Scientist: The target is an Asp23/Gls24 family envelope stress response protein from Microbispora: MSLPAERGTTTISERALTKIVERVVGEEEHVTEPPHVSASLSGMVAAVRCDVTIRYPSPVPRVADEIRERVRRRVRELTGVAVENVDIEVVGLVPEQRSGDERRRRPV

The starting minibinder is: MYKNFVTLYVRLLASDSEEKRKIGKGALAYNKKFAESDSELKAIEIAEKVVKDKSKYKSVEDMIKKAIELLNQ

This is the structural model for those sequences.
Amino acid sequence: MSLPAERGTTTISERALTKIVERVVGEEEHVTEPPHVSASLSGMVAAVRCDVTIRYPSPVPRVADEIRERVRRRVRELTGVAVENVDIEVVGLVPEQRSGDERRRRPV
Amino acid sequence: MYKNFVTLYVRLLASDSEEKRKIGKGALAYNKKFAESDSELKAIEIAEKVVKDKSKYKSVEDMIKKAIELLNQ
């Protein structure tokens, strides 16, 4: 927890909130690239939009739902901010295969 | 509420990249198999239909607009 919401400020900034959401979404297992996040904050209530790229194959709507719920939960835990609206847009899919790992390509 | 998913699926299926078209087809097949609602299946079917008719559209953006329109019916 590095966000000083109450230390010398009245509330956290939209920039600080954006960084927190970027970190929370980036911790999600299925997210393969840093997300693009925009947030609007009014008092202790926020709306957030996240453009994410996720691992393929995966159940895209369920992964999006899990990210949405993680953002709501983690932002409230970290900052006290209620995120009333979380819009997760999956903008890309990346094959799960990685350098030096061929098991996804040729499962037996 | 599947607007973003039809957008994703249409972009992949109609991509100029063979690799992206392959990913799109695989993603649709996977997600159709594991769909949990009629709304999710509707979104997948709309994306497939619009891309099947791609010669009727001037751009991928027009295809996406149509797909969203159909989704909202």

The structures and binding effects here may be plausible, but all are computed, not measured.

What does F34→A do in the binder's second helix?

Colleague: Computed binding goes up, and this variant becomes the template for further mutations. Position 34 hydrogen-bonds to target R62 through its backbone, which alanine does too. The ring seems dispensable, though the contacts don't explain the gain.

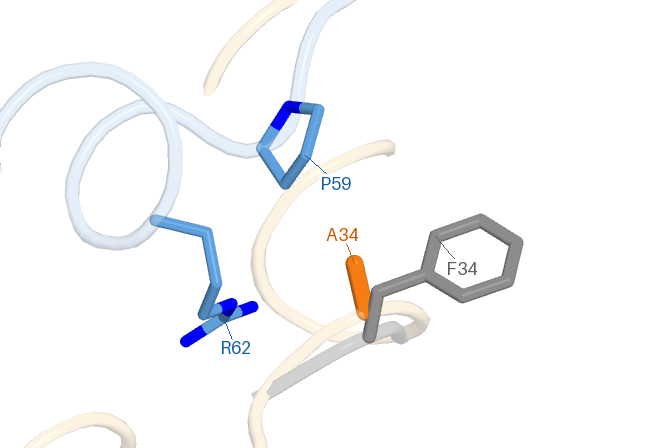
F34→A near target P59 and R62, with the old side chain gray, the new one orange and target residues blue. The close-ups each come from a single predicted structure, whose polar contacts are dashed; a bond that most other predictions lack is treated as absent in the text.

Scientist: What about N4→D in helix 1 with A27→M in helix 2?

Colleague: The pair is predicted to be very damaging, so the template stays. Binder N4 rests against target E89, and binder A27 against target Y56, but the variant cannot be placed reliably. Charge repulsion or crowding could be responsible.

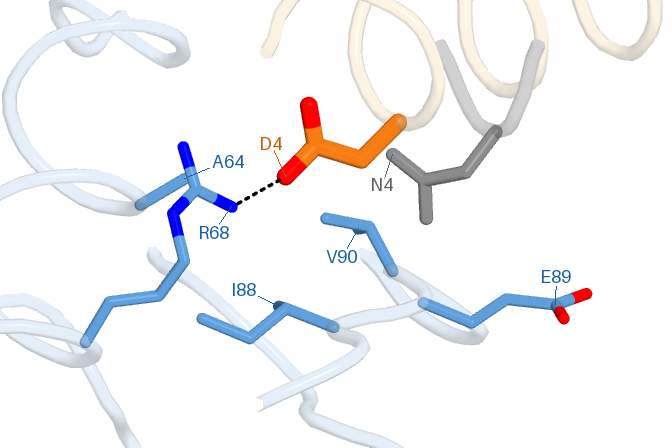
N4→D near target I88, E89 and V90.

Scientist: And M1→S at the N-terminus with T7→K in helix 1?

Colleague: The modelled interface improves, and both are carried forward. Position 1 makes no lasting contact before or after, while lysine turns the uninvolved position 7 into a salt-bridge partner for target E89. That plausibly helps, though neither mutation is tested alone.

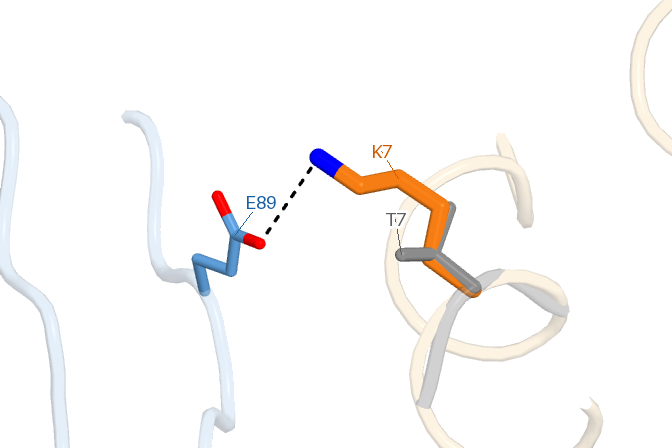
T7→K beside target E89.

Scientist: How do R11→E in helix 1 and A34→E fare?

Colleague: Computed binding goes down sharply, and neither is kept. Binder position 34 loses its backbone hydrogen bond to target R62, while neither residue at 11 steadily touches the target. The lost bond may matter, as may added negative charge on the helix facing target E89.

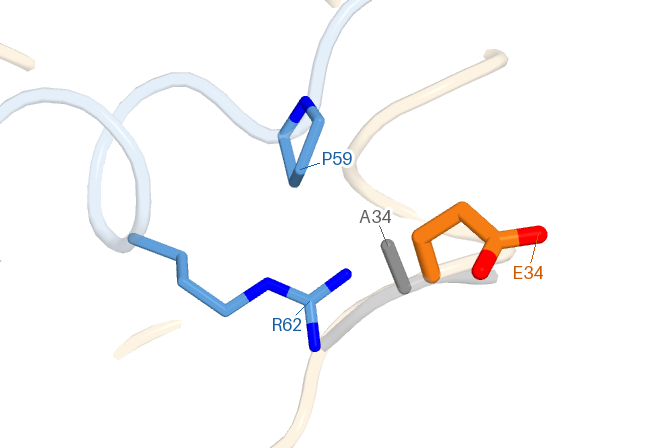
A34→E near target P59 and R62.

Scientist: What does N4→D do by itself?

Colleague: It is computed to be highly unfavorable. In the template, binder N4 hydrogen-bonds to target D87 and the backbone of I88, and lies against E89. Aspartate lacks the amide's hydrogen-bond donor and puts a negative charge near both acids, probably turning attraction into repulsion.

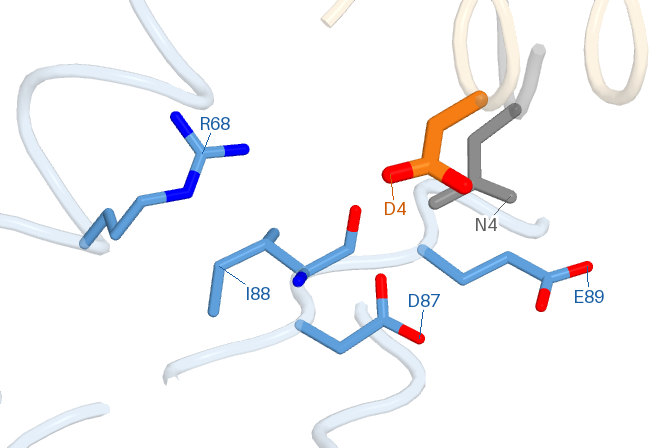
N4→D with target D87, I88 and E89.

Scientist: Suppose we combine L8→F in helix 1 with A35→R in the loop after helix 2?

Colleague: That is expected to be a much weaker binder, with no dependable bound arrangement. Binder L8 nestles against target V90, V91 and L93, where a rigid ring may not fit. Binder A35 only grazes target R62, but arginine there could bring like charges together.

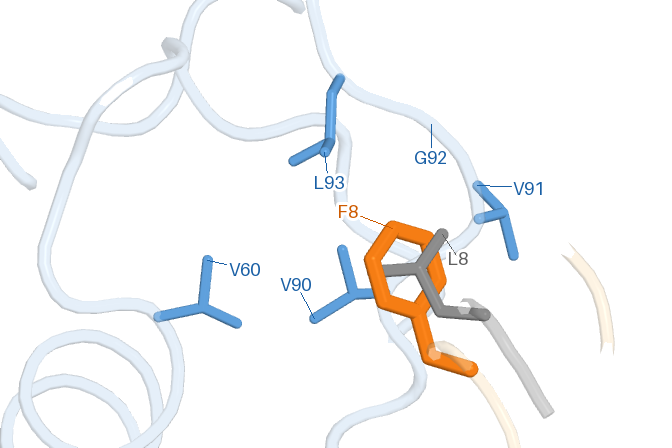
L8→F among target V60, V90, V91 and L93.

Scientist: What happens with F5→P and L8→D, both in helix 1?

Colleague: The modelled interface deteriorates severely, and the binder's placement becomes uncertain. Binder F5 covers target V60, P61 and A64, extending the nonpolar contact made by binder L8. Proline can disrupt a helix and aspartate is costly to bury, so either could spoil this surface.

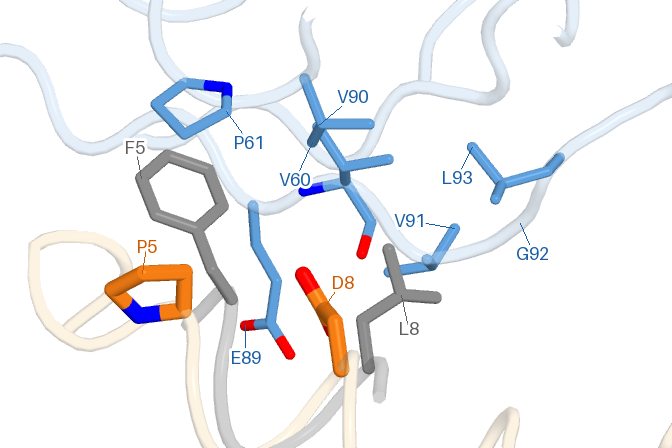
F5→P and L8→D, overlaid on the template's pose, near target V60, P61, V90 and L93.

Scientist: And Y30→R in helix 2 with E36→K in the following loop?

Colleague: Computed binding falls steeply, leaving no trustworthy complex. Binder Y30 lies along target P57, S58 and P59, and binder E36 forms a salt bridge with target R62. Aromatic rings suit proline surfaces, so losing the ring could hurt, as could facing an arginine with lysine.

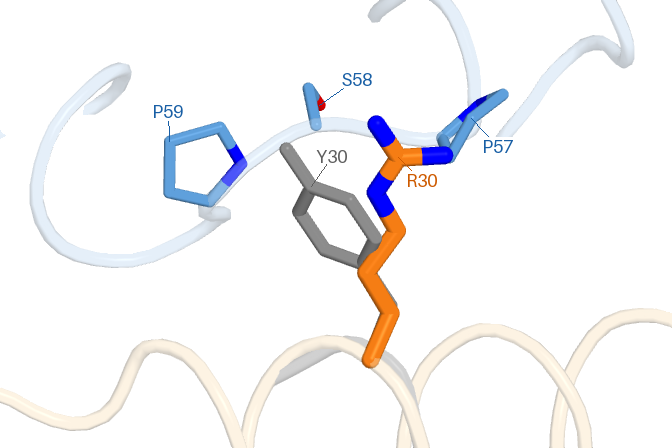
Y30→R, overlaid on the template's pose, beside target P57, S58 and P59.

Scientist: How about L12→V in helix 1 with Y30→M?

Colleague: Together they are predicted to be strongly damaging. The shorter valine hardly reaches target L93, and methionine keeps target P57 and S58 but loses P59. Binder N4 also loses its bond to the target backbone, and binder I23 trades target L93 for Y56. Reach and shape seem to matter beyond hydrophobicity.

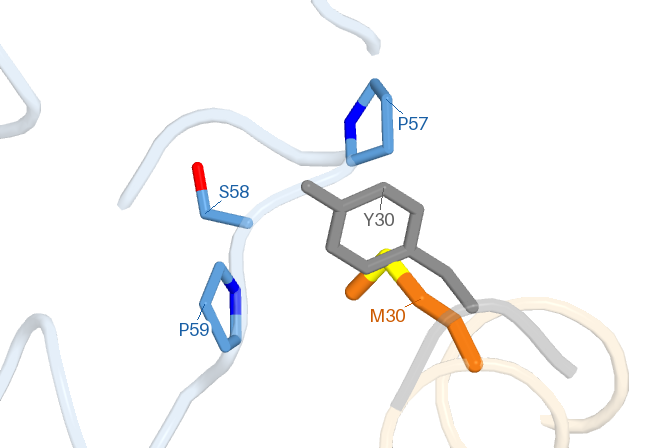
Y30→M beside target P57, S58 and P59.

Scientist: What comes of F5→M with E40→D in helix 3?

Colleague: This is expected to be a stronger binder, and it becomes the template. Methionine keeps target V60 and P61 but not A64; aspartate keeps P61 but gives up the salt bridge to R62. Binder Y2 also leaves target P61, and binder A34 and E36 lose, respectively, a hydrogen bond and packing with R62. In exchange, binder L8 reaches target V60 and binder I23 reaches target Y56, which may outweigh those losses.

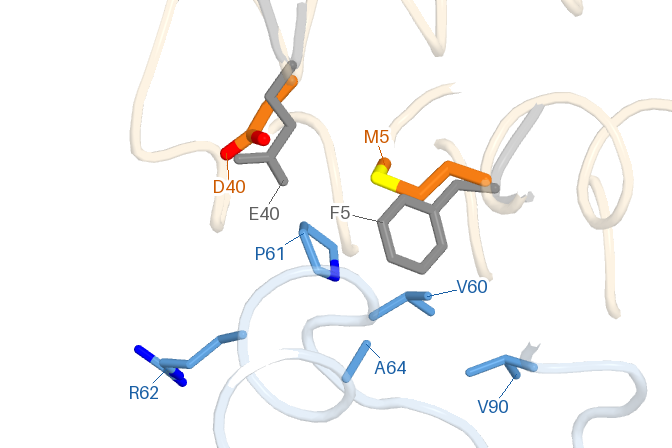
F5→M and E40→D with target V60, P61, R62 and A64.

Scientist: What if N4→D accompanies N31→L in helix 2?

Colleague: Computed binding drops a long way, with no clear binding mode. Binder N31 hydrogen-bonds to the target backbone at S58 and V60, which leucine's side chain cannot do. But N4→D is already very unfavorable alone, so leucine's share is unknown.

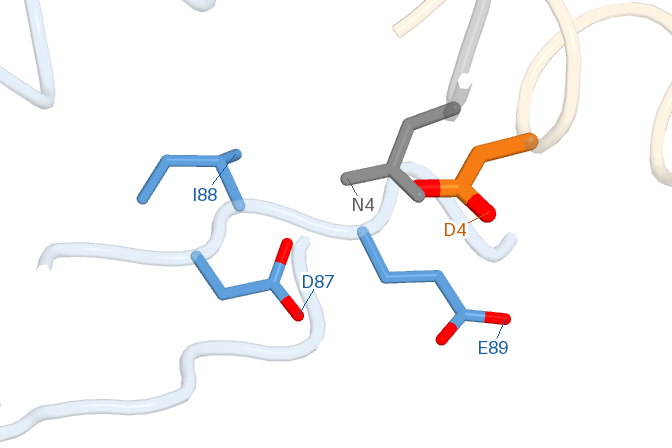
N4→D near target D87, I88 and E89.

Scientist: And M5→W together with L8→M?

Colleague: They are computed to be very unfavorable, and the variant finds no convincing fit. Binder M5 and L8 both touch target V60 within a nonpolar patch. Tryptophan may be too large there, or methionine may replace branched leucine poorly.

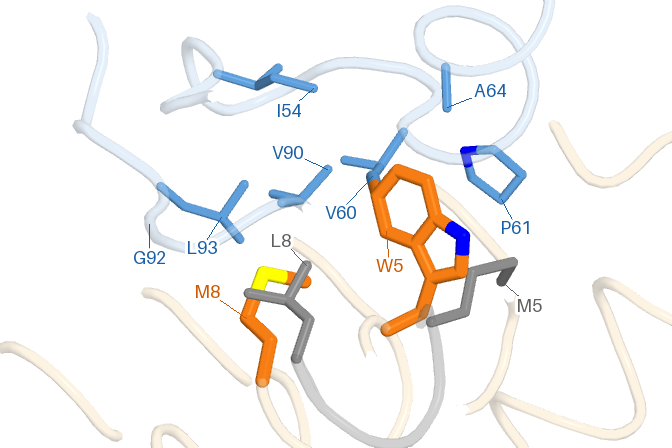
M5→W and L8→M among target V60, P61, V90 and L93.

Scientist: What about N4→Y with G26→D in helix 2?

Colleague: The modelled interface deteriorates greatly. Tyrosine lies against target V60, E89 and V90, and aspartate hydrogen-bonds to target Y56, which glycine only brushes. Yet the bonds to target D87 and I88 vanish, and binder L8 leaves target V60. The new contacts apparently cannot replace the old.

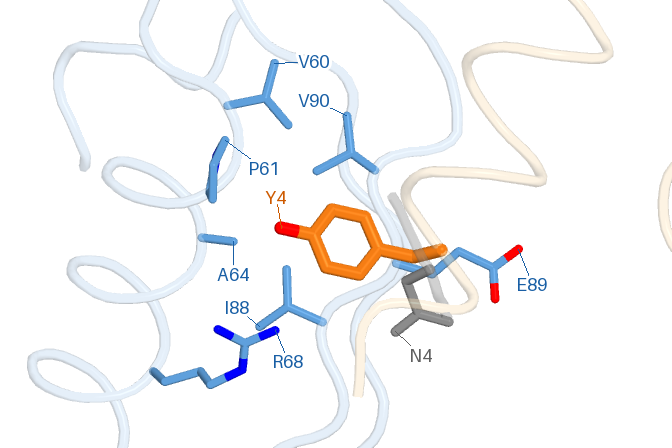
N4→Y near target V60, I88, E89 and V90.

Scientist: How does K7→A do with I23→V in helix 2?

Colleague: The variant is expected to bind far more weakly, and its position is unresolved. Alanine cannot form the salt bridge to target E89, and valine shortens a side chain that meets target Y56, L93 and P95. Either loss could contribute.

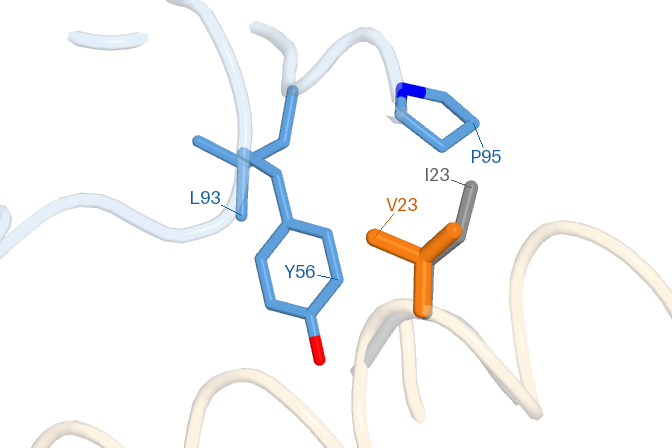
I23→V with target Y56, L93 and P95.

Scientist: And L12→K with G26→D?

Colleague: Computed binding goes far down, without a reliable complex to inspect. Lysine puts a charge where binder L12 meets the nonpolar target L93, a likely mismatch. G26→D now appears in two unfavorable pairs, but its own effect is not isolated.

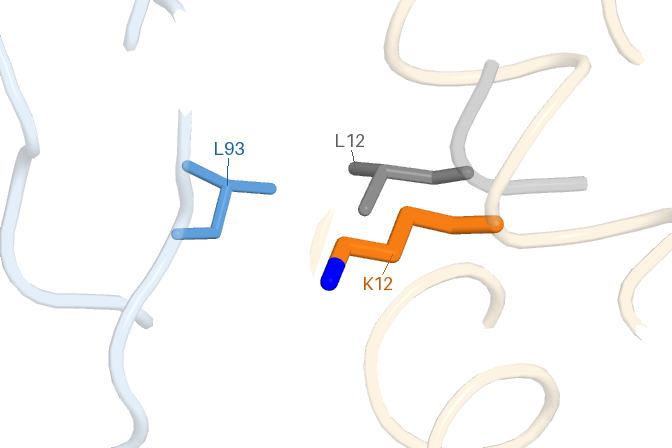
L12→K beside target L93.

Scientist: What do M5→F and Y30→F give?

Colleague: They are predicted to be advantageous, and both enter the template. Restoring binder F5 regains target A64 alongside V60 and P61. Binder F30 still covers target P57, S58 and P59, so tyrosine's hydroxyl appears unnecessary. The gain could come from either mutation.

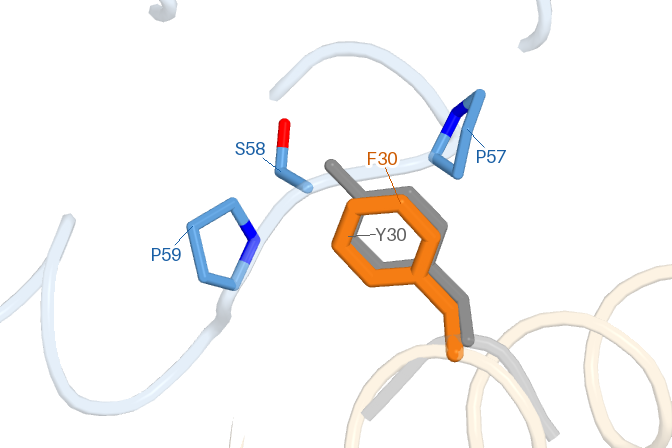
Y30→F beside target P57, S58 and P59.

Scientist: How about K7→N with N31→M?

Colleague: The modelled interface deteriorates badly, leaving the docking in doubt. Binder K7, although near the like-charged target R49, pairs with target E89, and asparagine has no charge to offer. Methionine cannot reproduce the side-chain bonds from binder N31 to the target backbone. Both losses may count.

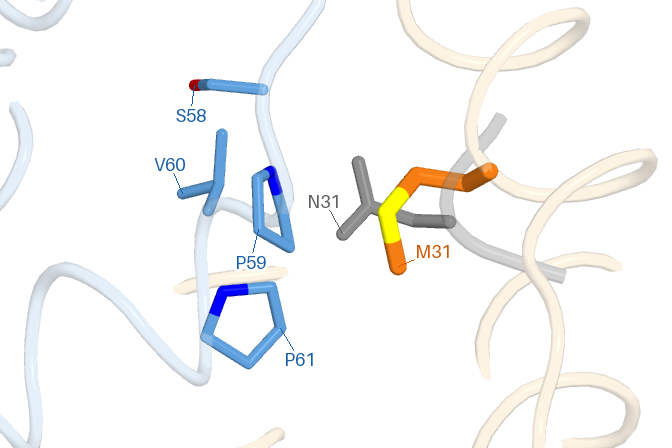
N31→M near target S58, P59 and V60.

Scientist: And R11→M with G26→M?

Colleague: That pair is computed to be strongly unfavorable. In this template, binder R11 forms a salt bridge with target E89, which methionine forfeits. Binder M26 gains fuller contact with target Y56, but binder L8 loses target V60. The missing charge or the added bulk may be responsible.

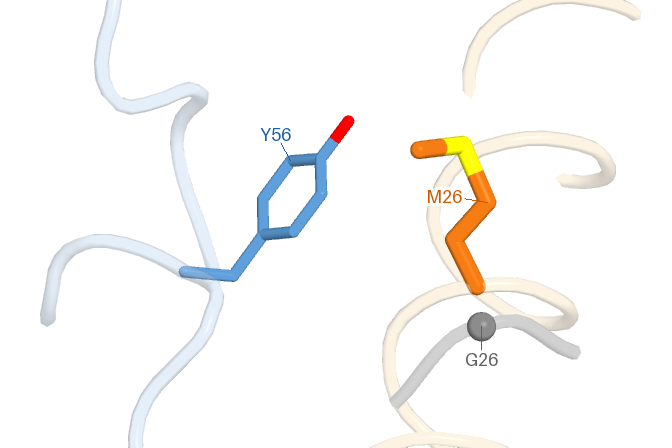
G26→M beside target Y56.

Scientist: What happens with R11→F and D40→F?

Colleague: Computed binding goes down heavily, and no bound arrangement is dependable. Phenylalanine at 11 cannot form the salt bridge to target E89, and a ring at 40 may crowd target P61, which the small aspartate already touches.

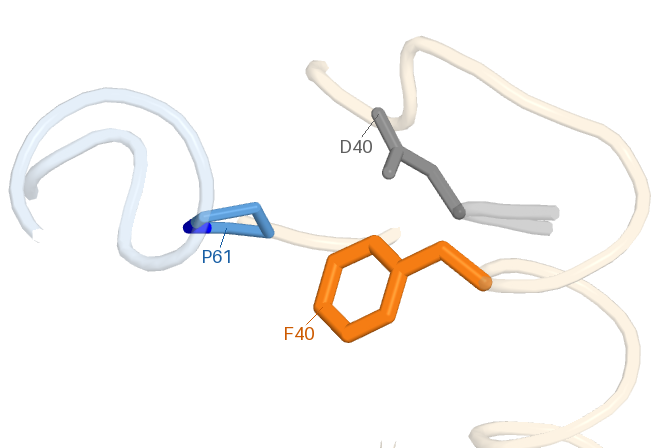
D40→F beside target P61.

Scientist: Which design ranks highest overall?

Colleague: The template carrying M1→S, T7→K, Y30→F, F34→A and E40→D, which is expected to be a much stronger binder than the start and has a confidently modelled interface: SYKNFVKLYVRLLASDSEEKRKIGKGALAFNKKAAESDSDLKAIEIAEKVVKDKSKYKSVEDMIKKAIELLNQ

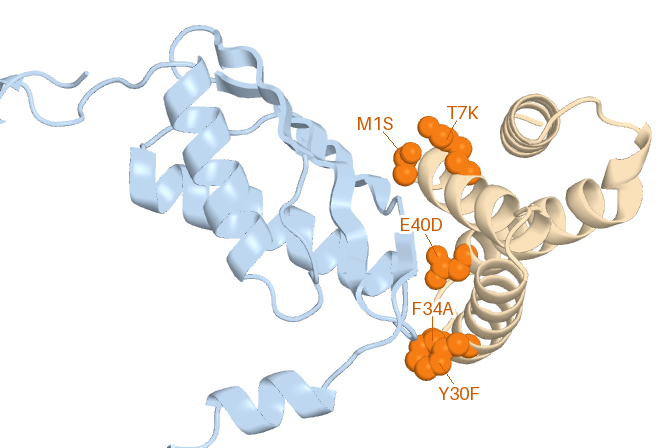
The final complex, with the target pale blue, the binder pale orange and side chains that differ from the start as orange spheres.

Scientist: So what does this target want from a binder?

Colleague: The predictions favor a closely fitted nonpolar surface. Binder F5 and L8 cover the target patch around V60 and V90, with methionine also workable at 5. Binder L12 and I23 meet target L93, and an aromatic ring at 30 lies along target P57 to P59.

They also favor asparagines at binder positions 4 and 31 to bond with the target backbone, positive side chains at 7 and 11 facing target E89, and an acid at 36 facing target R62. Binder positions 26, 27 and 34 stay small in the best design.

The clearest thing to avoid is aspartate at 4, beside target D87 and E89. The predictions also disfavor charges in the nonpolar contacts, proline in helix 1, bulkier residues at 5 or 8 and shorter ones at 12 or 23, though those warnings rest on paired mutations.